Client: How does the starting design sit on its target, ribosome-binding factor A from Burkholderiales?

Target sequence: MAKKPATDRTVRISEQIKKDVSILIQREMRDPRIGLVTIQEVQLTPDYAHAKLFFTVLGADAPTTEKVLNESAGFLRNHLFKMLRIHTVPSLHFVFDSSLEKAIELSSLIDQANSTPPVQD

Starting binder: QSLLERRVRKALRFMRRNGASPEMFEAYLMAFRAVGPDADEDDDEIAIAQLRRLPGFDERIFRRFLRFMRQ

Predicted complex (target, then binder):
């Protein structure tokens, strides 16, 4: 059976969290162990209690960045309460998104295969 | 994952023409994927502010990249 699409309200809230967390990380995170973090997607539970934030990172180790972000999740959530002025902000859980790296690797391999090879019999 | 792979290949075409480093290419893609094809001016400015932290970032090239990807 096909999955039901997310509701319009869930999509709006997810996009708002994505924007606000991106701003918070940029402005408030000072830990030198994280690199340039980009939030790629936010998946919100239907009850709005939990948000999973998929991220990519440049200039830092992905497992280390994931650990630091999750250790800072409470700090970030408290700032979201102040920014959004809403009664309920979900708990935050950060997960590294390797799909972009894999897509780049596959696309580069395909491009190499389609190039004129330097040696042919 | 077909859509993501197609967007990566499109970005590769642009970045090869502009001689971008592998790190800058990844940064442009990370930012574009996060912002999305229907982003407004404010979303683009958030991405630009983040990317300014990278050495050698050229905002004019990135804005051209965004226009290219949205065609």
């Amino acid at each position: 059976m096909a999955k039901k699409p997310a509701t319009d309200r869930t999509v709006r809230i997810s996009e708002q969290i994505k924007k606000d967390v991106s701003i918070l990380i940029q402005r408030e995170m000072r830990d030198p162990r994280i690199g340039l973090v980009t939030i790629q997607e936010v998946q919100l539970t239907p009850d709005y209690a939990h948000a999973k934030l998929f991220f990519t990172v440049l200039g830092a180790d992905a497992p280390t960045t994931e650990k630091v972000l999750n250790e800072s999740a409470g700090f970030l959530r408290n700032h979201l309460f102040k920014m959004l002025r809403i009664h309920t902000v979900p708990s935050l859980h950060f997960v590294f998104d390797s799909s972009l790296e894999k897509a780049i690797e596959l696309s580069s391999l395909i491009d190499q295969a389609n190039s004129t090879p330097p040696v042919q019999d | 994952q077909s859509l993501l792979e197609r967007r990566v290949r499109k970005a590769l075409r642009f970045m090869r023409r502009n001689g971008a480093s592998p790190e800058m290419f990844e940064a442009y893609l990370m930012a574009f994927r996060a912002v999305g094809p229907d982003a407004d001016e404010d979303d683009d400015e958030i991405a630009i502010a983040q990317l300014r932290r990278l050495p050698g970032f050229d905002e004019r090239i990135f804005r051209r990249f965004l226009r290219f990807m949205r065609q």

Consultant: The structures and binding outcomes here are all computed, with nothing measured in the lab. This 71-residue minibinder uses three helices. Helix 1 lays L4, V8 and L12 along the target helix running through S99 to S107, and R16 forms a salt bridge with target D111. Helix 2 sets F25 and L29 against target I104, M30 against the strands around T38 and T56, and R33 beside D97. From helix 3, D43 pairs with target K19, I46 meets I23, and Q50 and R53 reach the V37 and L36 stretch. Each candidate is compared with the working design, the best so far.

Client: How does L12A/E26T/A27H/L54I fare?

Consultant: It is a far poorer predicted binder, with no reliable pose. In the starting design, binder L12 rests on target S107, E26 on L58, and L54 on L36 and L58. Shortening or reshaping these side chains may loosen the fit, but no single substitution can be blamed.

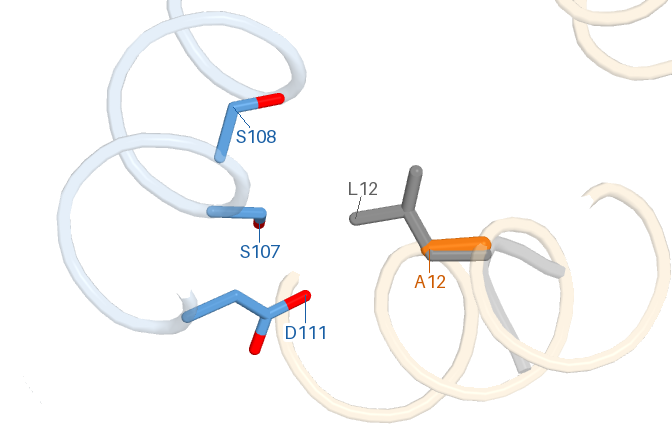
L12A, overlaid on the earlier pose near target S107, S108 and D111, with the old side chain gray, the new one orange and target residues blue. Only one of the repeated predictions is pictured each time, with dashes for its possible hydrogen bonds; the description keeps to bonds found in a majority of the models.

Client: What about M30F alone?

Consultant: It underperforms badly in silico. Binder M30 nestles among target T38, T56, V57, L58 and L100, while its backbone hydrogen-bonds to Q40. The variant has no trustworthy placement, so I can only infer that a rigid ring fits poorly where a flexible chain lies.

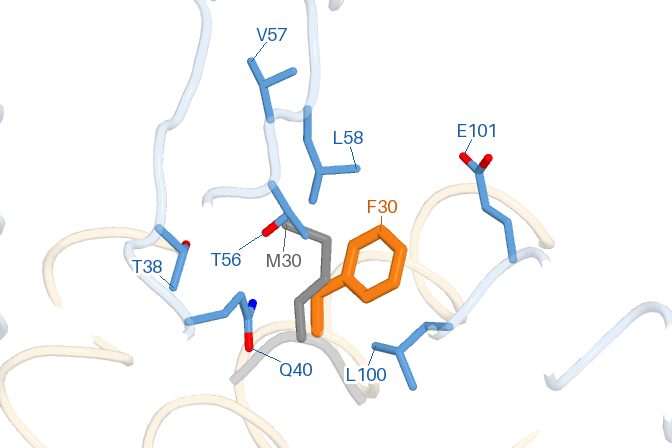
M30F among target T38, Q40, T56, V57, L58 and L100.

Client: And E5D/E26Q/A27L/L51A?

Consultant: That is a much poorer predicted binder, and its position is uncertain. Binder E26 leans on target L58, but E5, A27 and L51 only graze the target, so the original contacts do little to explain so large a loss.

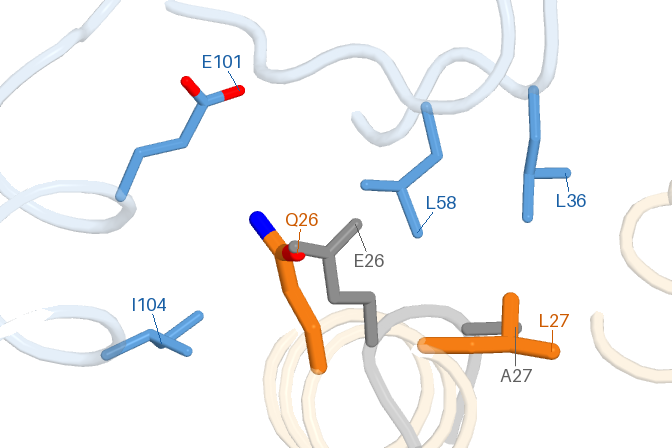
E26Q and A27L near target L36, L58 and I104.

Client: What does A34R do?

Consultant: It underperforms in silico. Binder A34 lies close enough for its backbone to hydrogen-bond with target K18. No dependable pose emerges with arginine, which may be too long for the space and brings positive charge toward target K18 and K19.

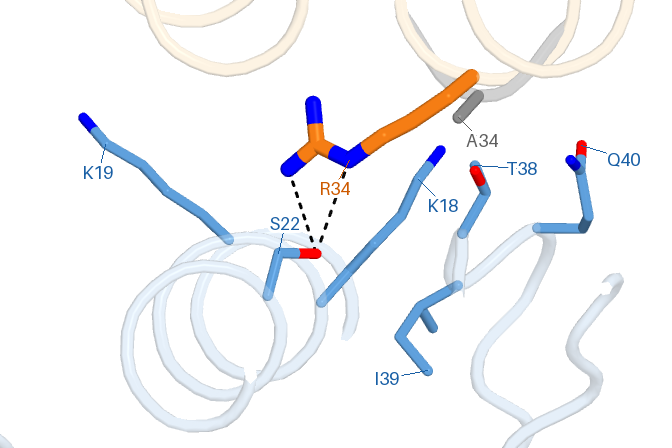
A34R beside target K18, K19, I39 and Q40.

Client: How about L4V?

Consultant: The result is a poorer predicted binder, without a settled pose. Binder L4 covers target S99, L100 and A103. Valine is also hydrophobic, but it is shorter and less suited to a helix, so it probably covers that patch less well.

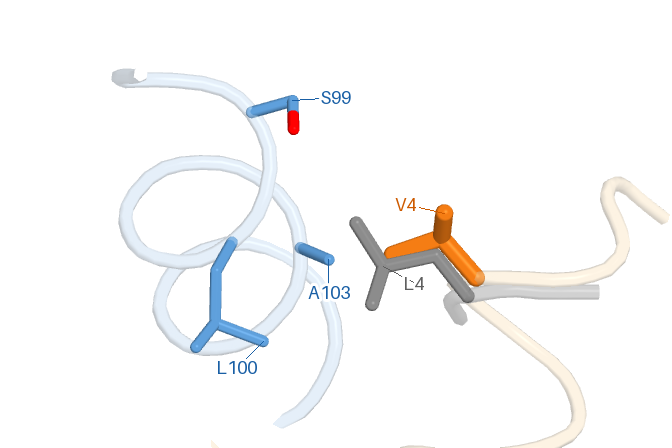
L4V next to target S99, L100 and A103.

Client: And A27V?

Consultant: This candidate underperforms in silico. Binder A27 only brushes target L58, and the valine variant cannot be placed with confidence. A branched side chain may crowd its neighbours or strain helix 2.

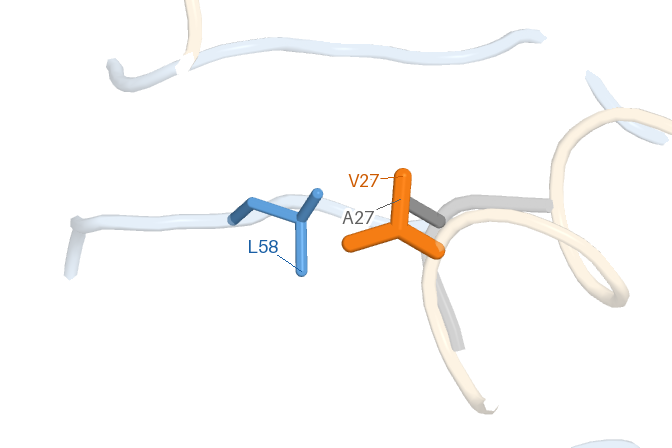
A27V next to target L58.

Client: What comes of E5S/E26M/A27F/R33N?

Consultant: A far poorer predicted binder, with no convincing pose. Binder R33 has a salt bridge to target D97, a hydrogen bond to S99 and contact with Q40, which the shorter asparagine is unlikely to reproduce. But position 27 also gains a large ring, and the effects cannot be separated.

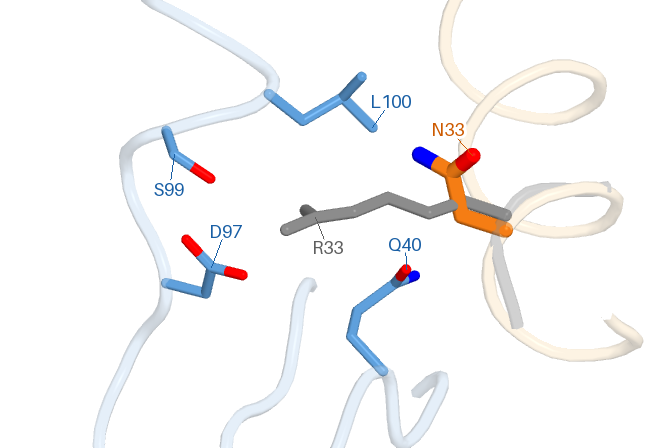
R33N, overlaid on the earlier pose near target Q40, D97, S99 and L100.

Client: What about R33H?

Consultant: It outperforms the start in silico and becomes the working design. Binder H33 gives up the bonds to target D97 and S99, keeps Q40 and adds contact with L100. Binder A34 now rests against target Q40 and hydrogen-bonds to it through the backbone, while R9 leaves target S107 and M30 leaves T38. The compact ring may let helix 2 seat better, which seems to outweigh the salt bridge.

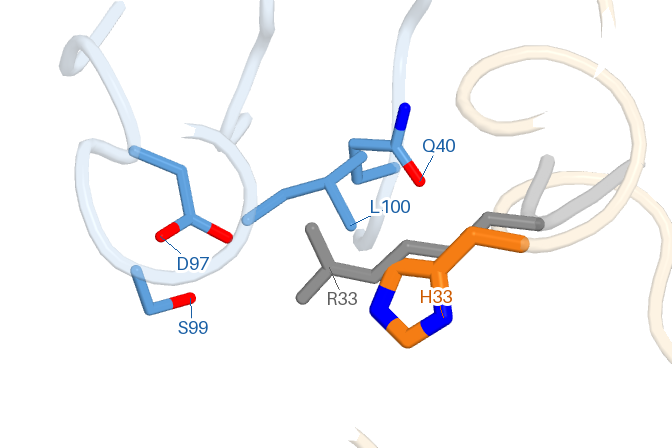
R33H among target Q40, D97, S99 and L100.

Client: How does R9K compare?

Consultant: It performs about the same in silico and is not kept. Binder R9 lies against target I110, whereas lysine merely skims S107 and I110, and binder H33 slips off target L100. Neither contact appears essential.

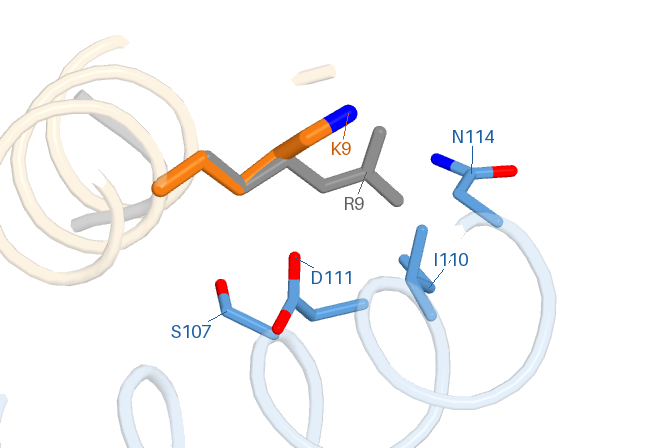
R9K near target S107, I110 and D111.

Client: And V8R/L29F/M30L/R53T?

Consultant: It underperforms heavily in silico, leaving no reliable pose. Binder V8 sits against target A103, I104 and S107, and L29 against L100 and I104. A long, charged arginine and a larger ring could disrupt that mostly nonpolar patch, though the substitutions at 30 and 53 may contribute too.

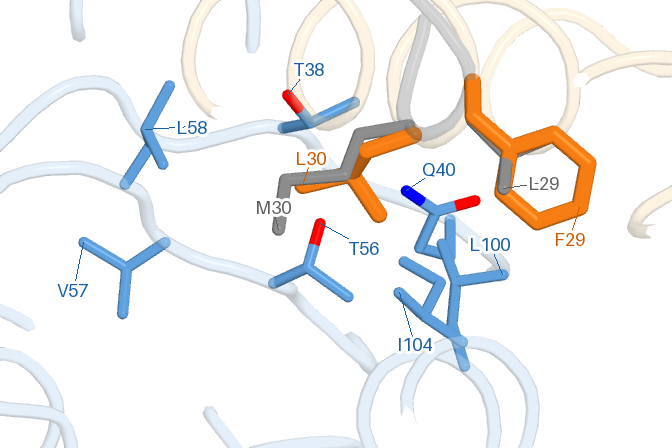
M30L and L29F, overlaid on the earlier pose near target T56, V57, L100 and I104.

Client: What does R53N do by itself?

Consultant: It makes a poorer predicted binder. Binder R53 lies along target L36, while asparagine only grazes Q26, and binder I46 also loses target I23. Arginine's long carbon stem probably supplies nonpolar cover that a short amide cannot.

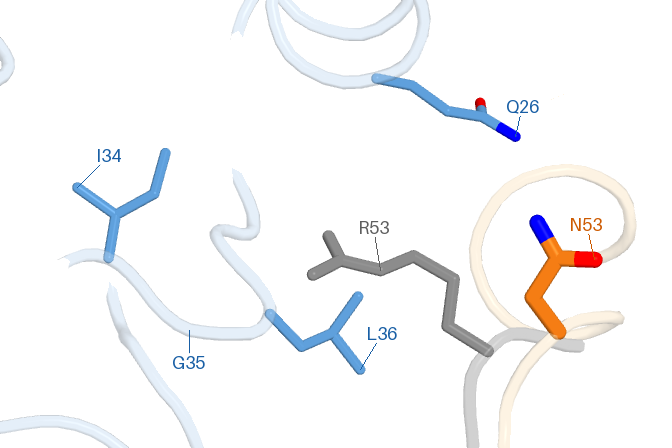
R53N near target Q26, G35 and L36.

Client: How about L4P/L12R/I46N/A49D?

Consultant: That candidate is a much poorer predicted binder, and its placement is unresolved. Proline can distort helix 1, and the group removes the hydrophobic side chains that binder L4 puts on target L100, L12 on S107 and D111, and I46 on K19 and I23. Any of these could matter, as could the new charge at 49.

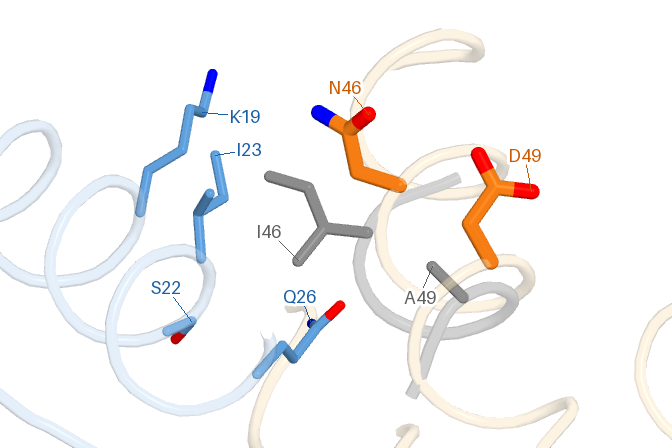
I46N and A49D, overlaid on the earlier pose near target K19, S22, I23 and Q26.

Client: And V8I/A27R/L29F/L51G?

Consultant: It underperforms by a wide margin in silico, with no credible pose. Binder V8 and L29 both meet target I104, so enlarging them together may overfill the space. Arginine at 27 and a helix-loosening glycine at 51 are also suspects.

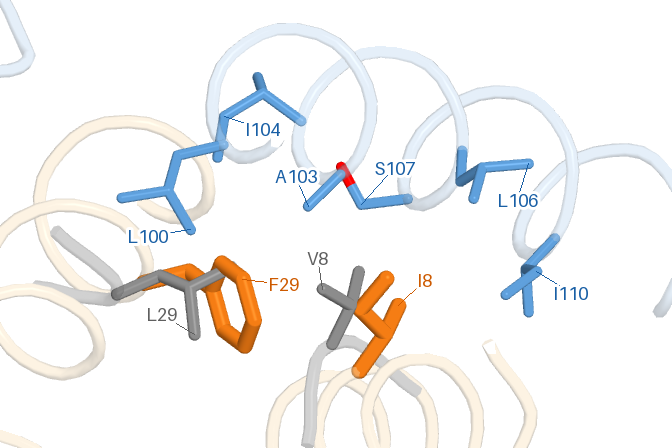
V8I and L29F near target L100, A103, I104 and S107.

Client: What happens with Q50N?

Consultant: It is a far better predicted binder and becomes the working design, alongside H33. Like glutamine, binder N50 touches target Q26 and L36 and hydrogen-bonds to the V37 backbone, while H33 loses target L100. These contacts do not explain the gain. Possibly the shorter amide makes the same bond with less freedom to give up.

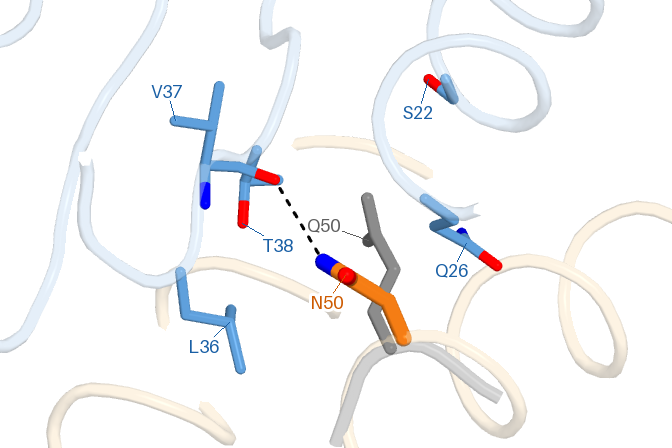
Q50N beside target Q26, L36 and V37.

Client: What about A27G?

Consultant: It is a comparable predicted binder, so alanine stays. Either residue just brushes target L58, and binder L12 loses contact with target D111. Taken with A27V, this suggests that position 27 mainly needs to be small.

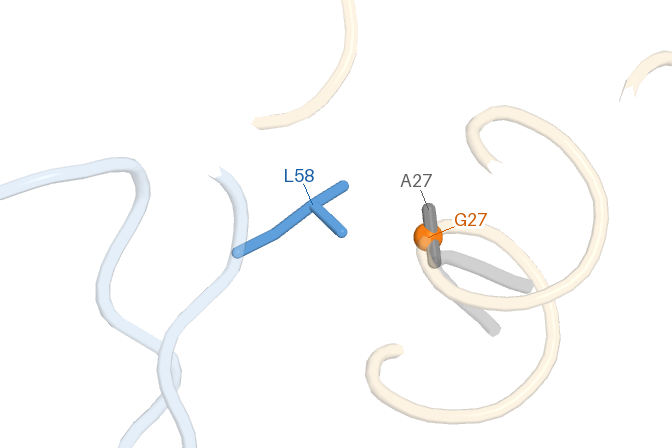
A27G next to target L58.

Client: And V8T/A27T/A34P/R53I?

Consultant: It underperforms severely in silico and has no dependable pose. Binder A34 makes backbone hydrogen bonds to target K18 and Q40, a geometry proline could upset. Threonine also adds polarity at 8 and branching at 27, and R53 is replaced, so the cause stays open.

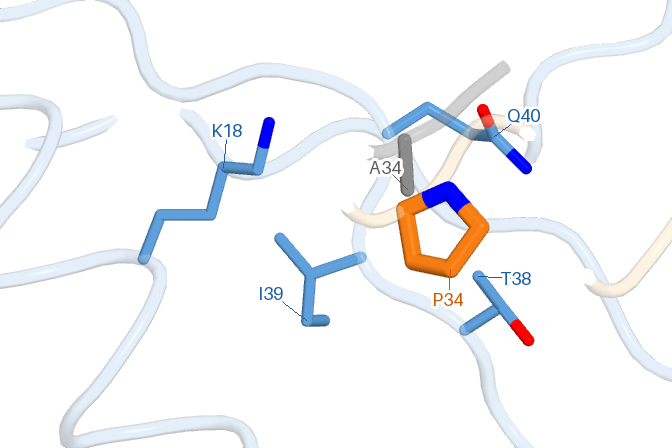
A34P near target K18, T38, I39 and Q40.

Client: How does I46V do?

Consultant: It is roughly level in silico and is not carried forward. Binder V46 still rests on target K19 and I23, though the backbone hydrogen bond to Q26 disappears. A slightly smaller hydrophobic side chain seems sufficient here.

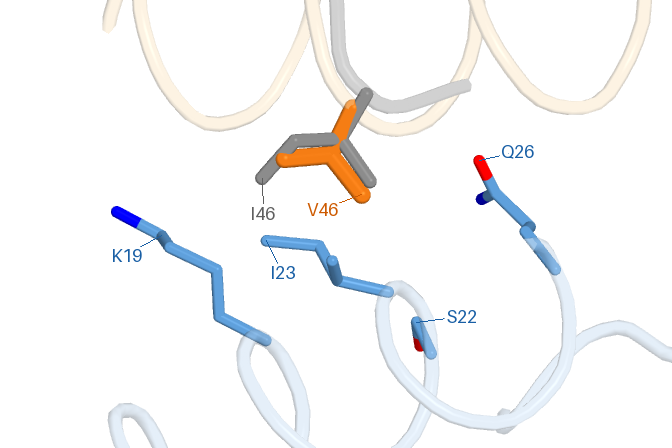
I46V near target K19, I23 and Q26.

Client: What about M30Q/A31Q/D42E/D43A?

Consultant: It outperforms the working design in silico and takes its place. Binder Q30 keeps the backbone bond to target Q40 and the contacts with T56 and L100, loses L58, and adds hydrogen bonds to T56 and the V57 backbone. Binder Q31 hydrogen-bonds to target T38, which alanine hardly reaches. The salt bridge to target K19 passes from binder position 43 to E42, and R9 leaves target I110. Amides plausibly suit these threonine-bearing strands, but the credit belongs to the whole group.

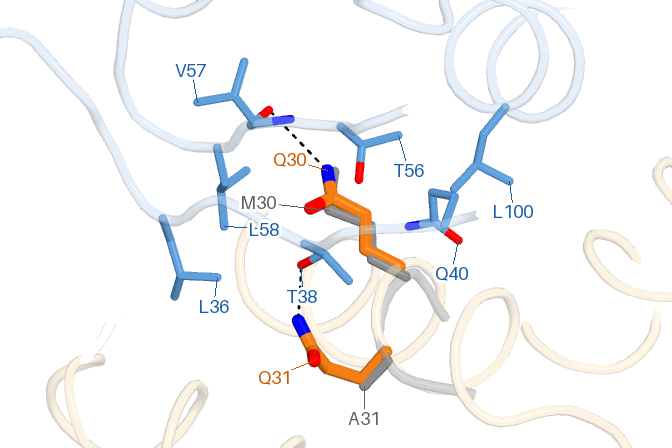
M30Q and A31Q beside target T38, Q40, T56, V57 and L100.

Client: And E26I?

Consultant: It is about as good a predicted binder, so E26 stays. Glutamate touches target L58 and I104, whereas isoleucine touches only L58, and binder Q30 loses its hydrogen bond to target T56. Extra hydrophobicity brings no evident benefit.

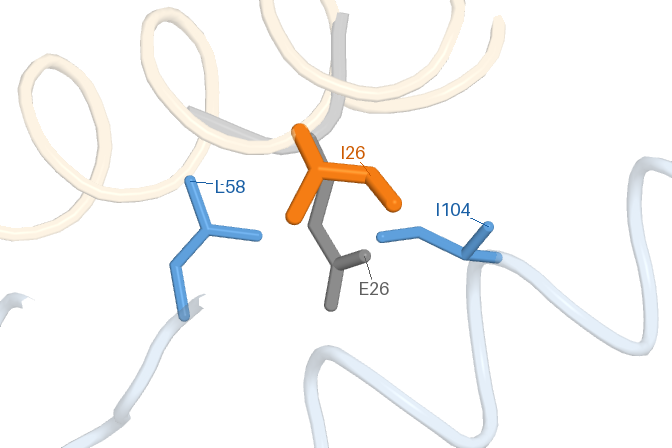
E26I near target L58 and I104.

Client: Which design comes out best overall?

Consultant: The one carrying M30Q/A31Q/R33H/D42E/D43A/Q50N. It is a far better predicted binder than the start, with a confidently modelled interface.

Final binder: QSLLERRVRKALRFMRRNGASPEMFEAYLQQFHAVGPDADEEADEIAIANLRRLPGFDERIFRRFLRFMRQ

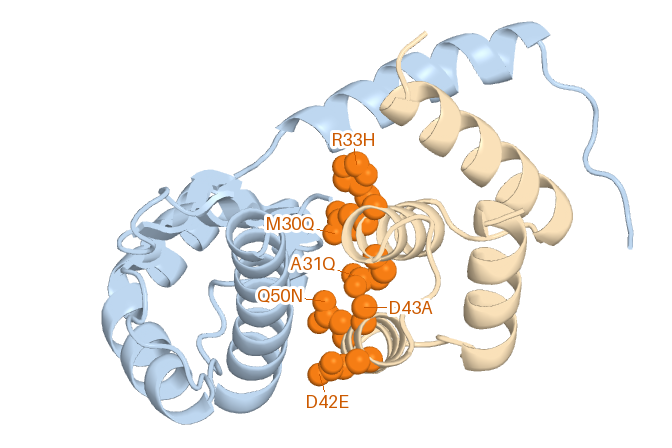
The final complex, with the target pale blue, the binder pale orange and the side chains that differ from the start as orange spheres.

Client: So what does this target want from a binder?

Consultant: The predictions favor nonpolar packing along the target helix bearing L100, A103 and I104, supplied by binder L4, V8, F25 and L29, with L12 and R16 reaching target D111. Of these, only position 4 is changed on its own, and it prefers leucine to valine.

At the target's strands, they favor hydrogen-bonding amides and a compact ring: asparagine at binder position 50 for the V37 backbone, histidine at 33 against Q40 and, as part of a group, glutamines at 30 and 31 for T56, V57 and T38. The best design also offers target K19 the acidic D40 and E42, puts a branched hydrophobic residue at 46 against I23, retains the long R53, and covers target L36 and L58 with L54.

Binder positions 9, 26 and 46 tolerate the single substitutions tried, while 27 and 34 appear to need small side chains. The predictions argue against phenylalanine at 30, valine at 27, arginine at 34 and asparagine at 53. Helix prolines and extra bulk at 8 or 29 also look risky, though that evidence comes only from combined substitutions.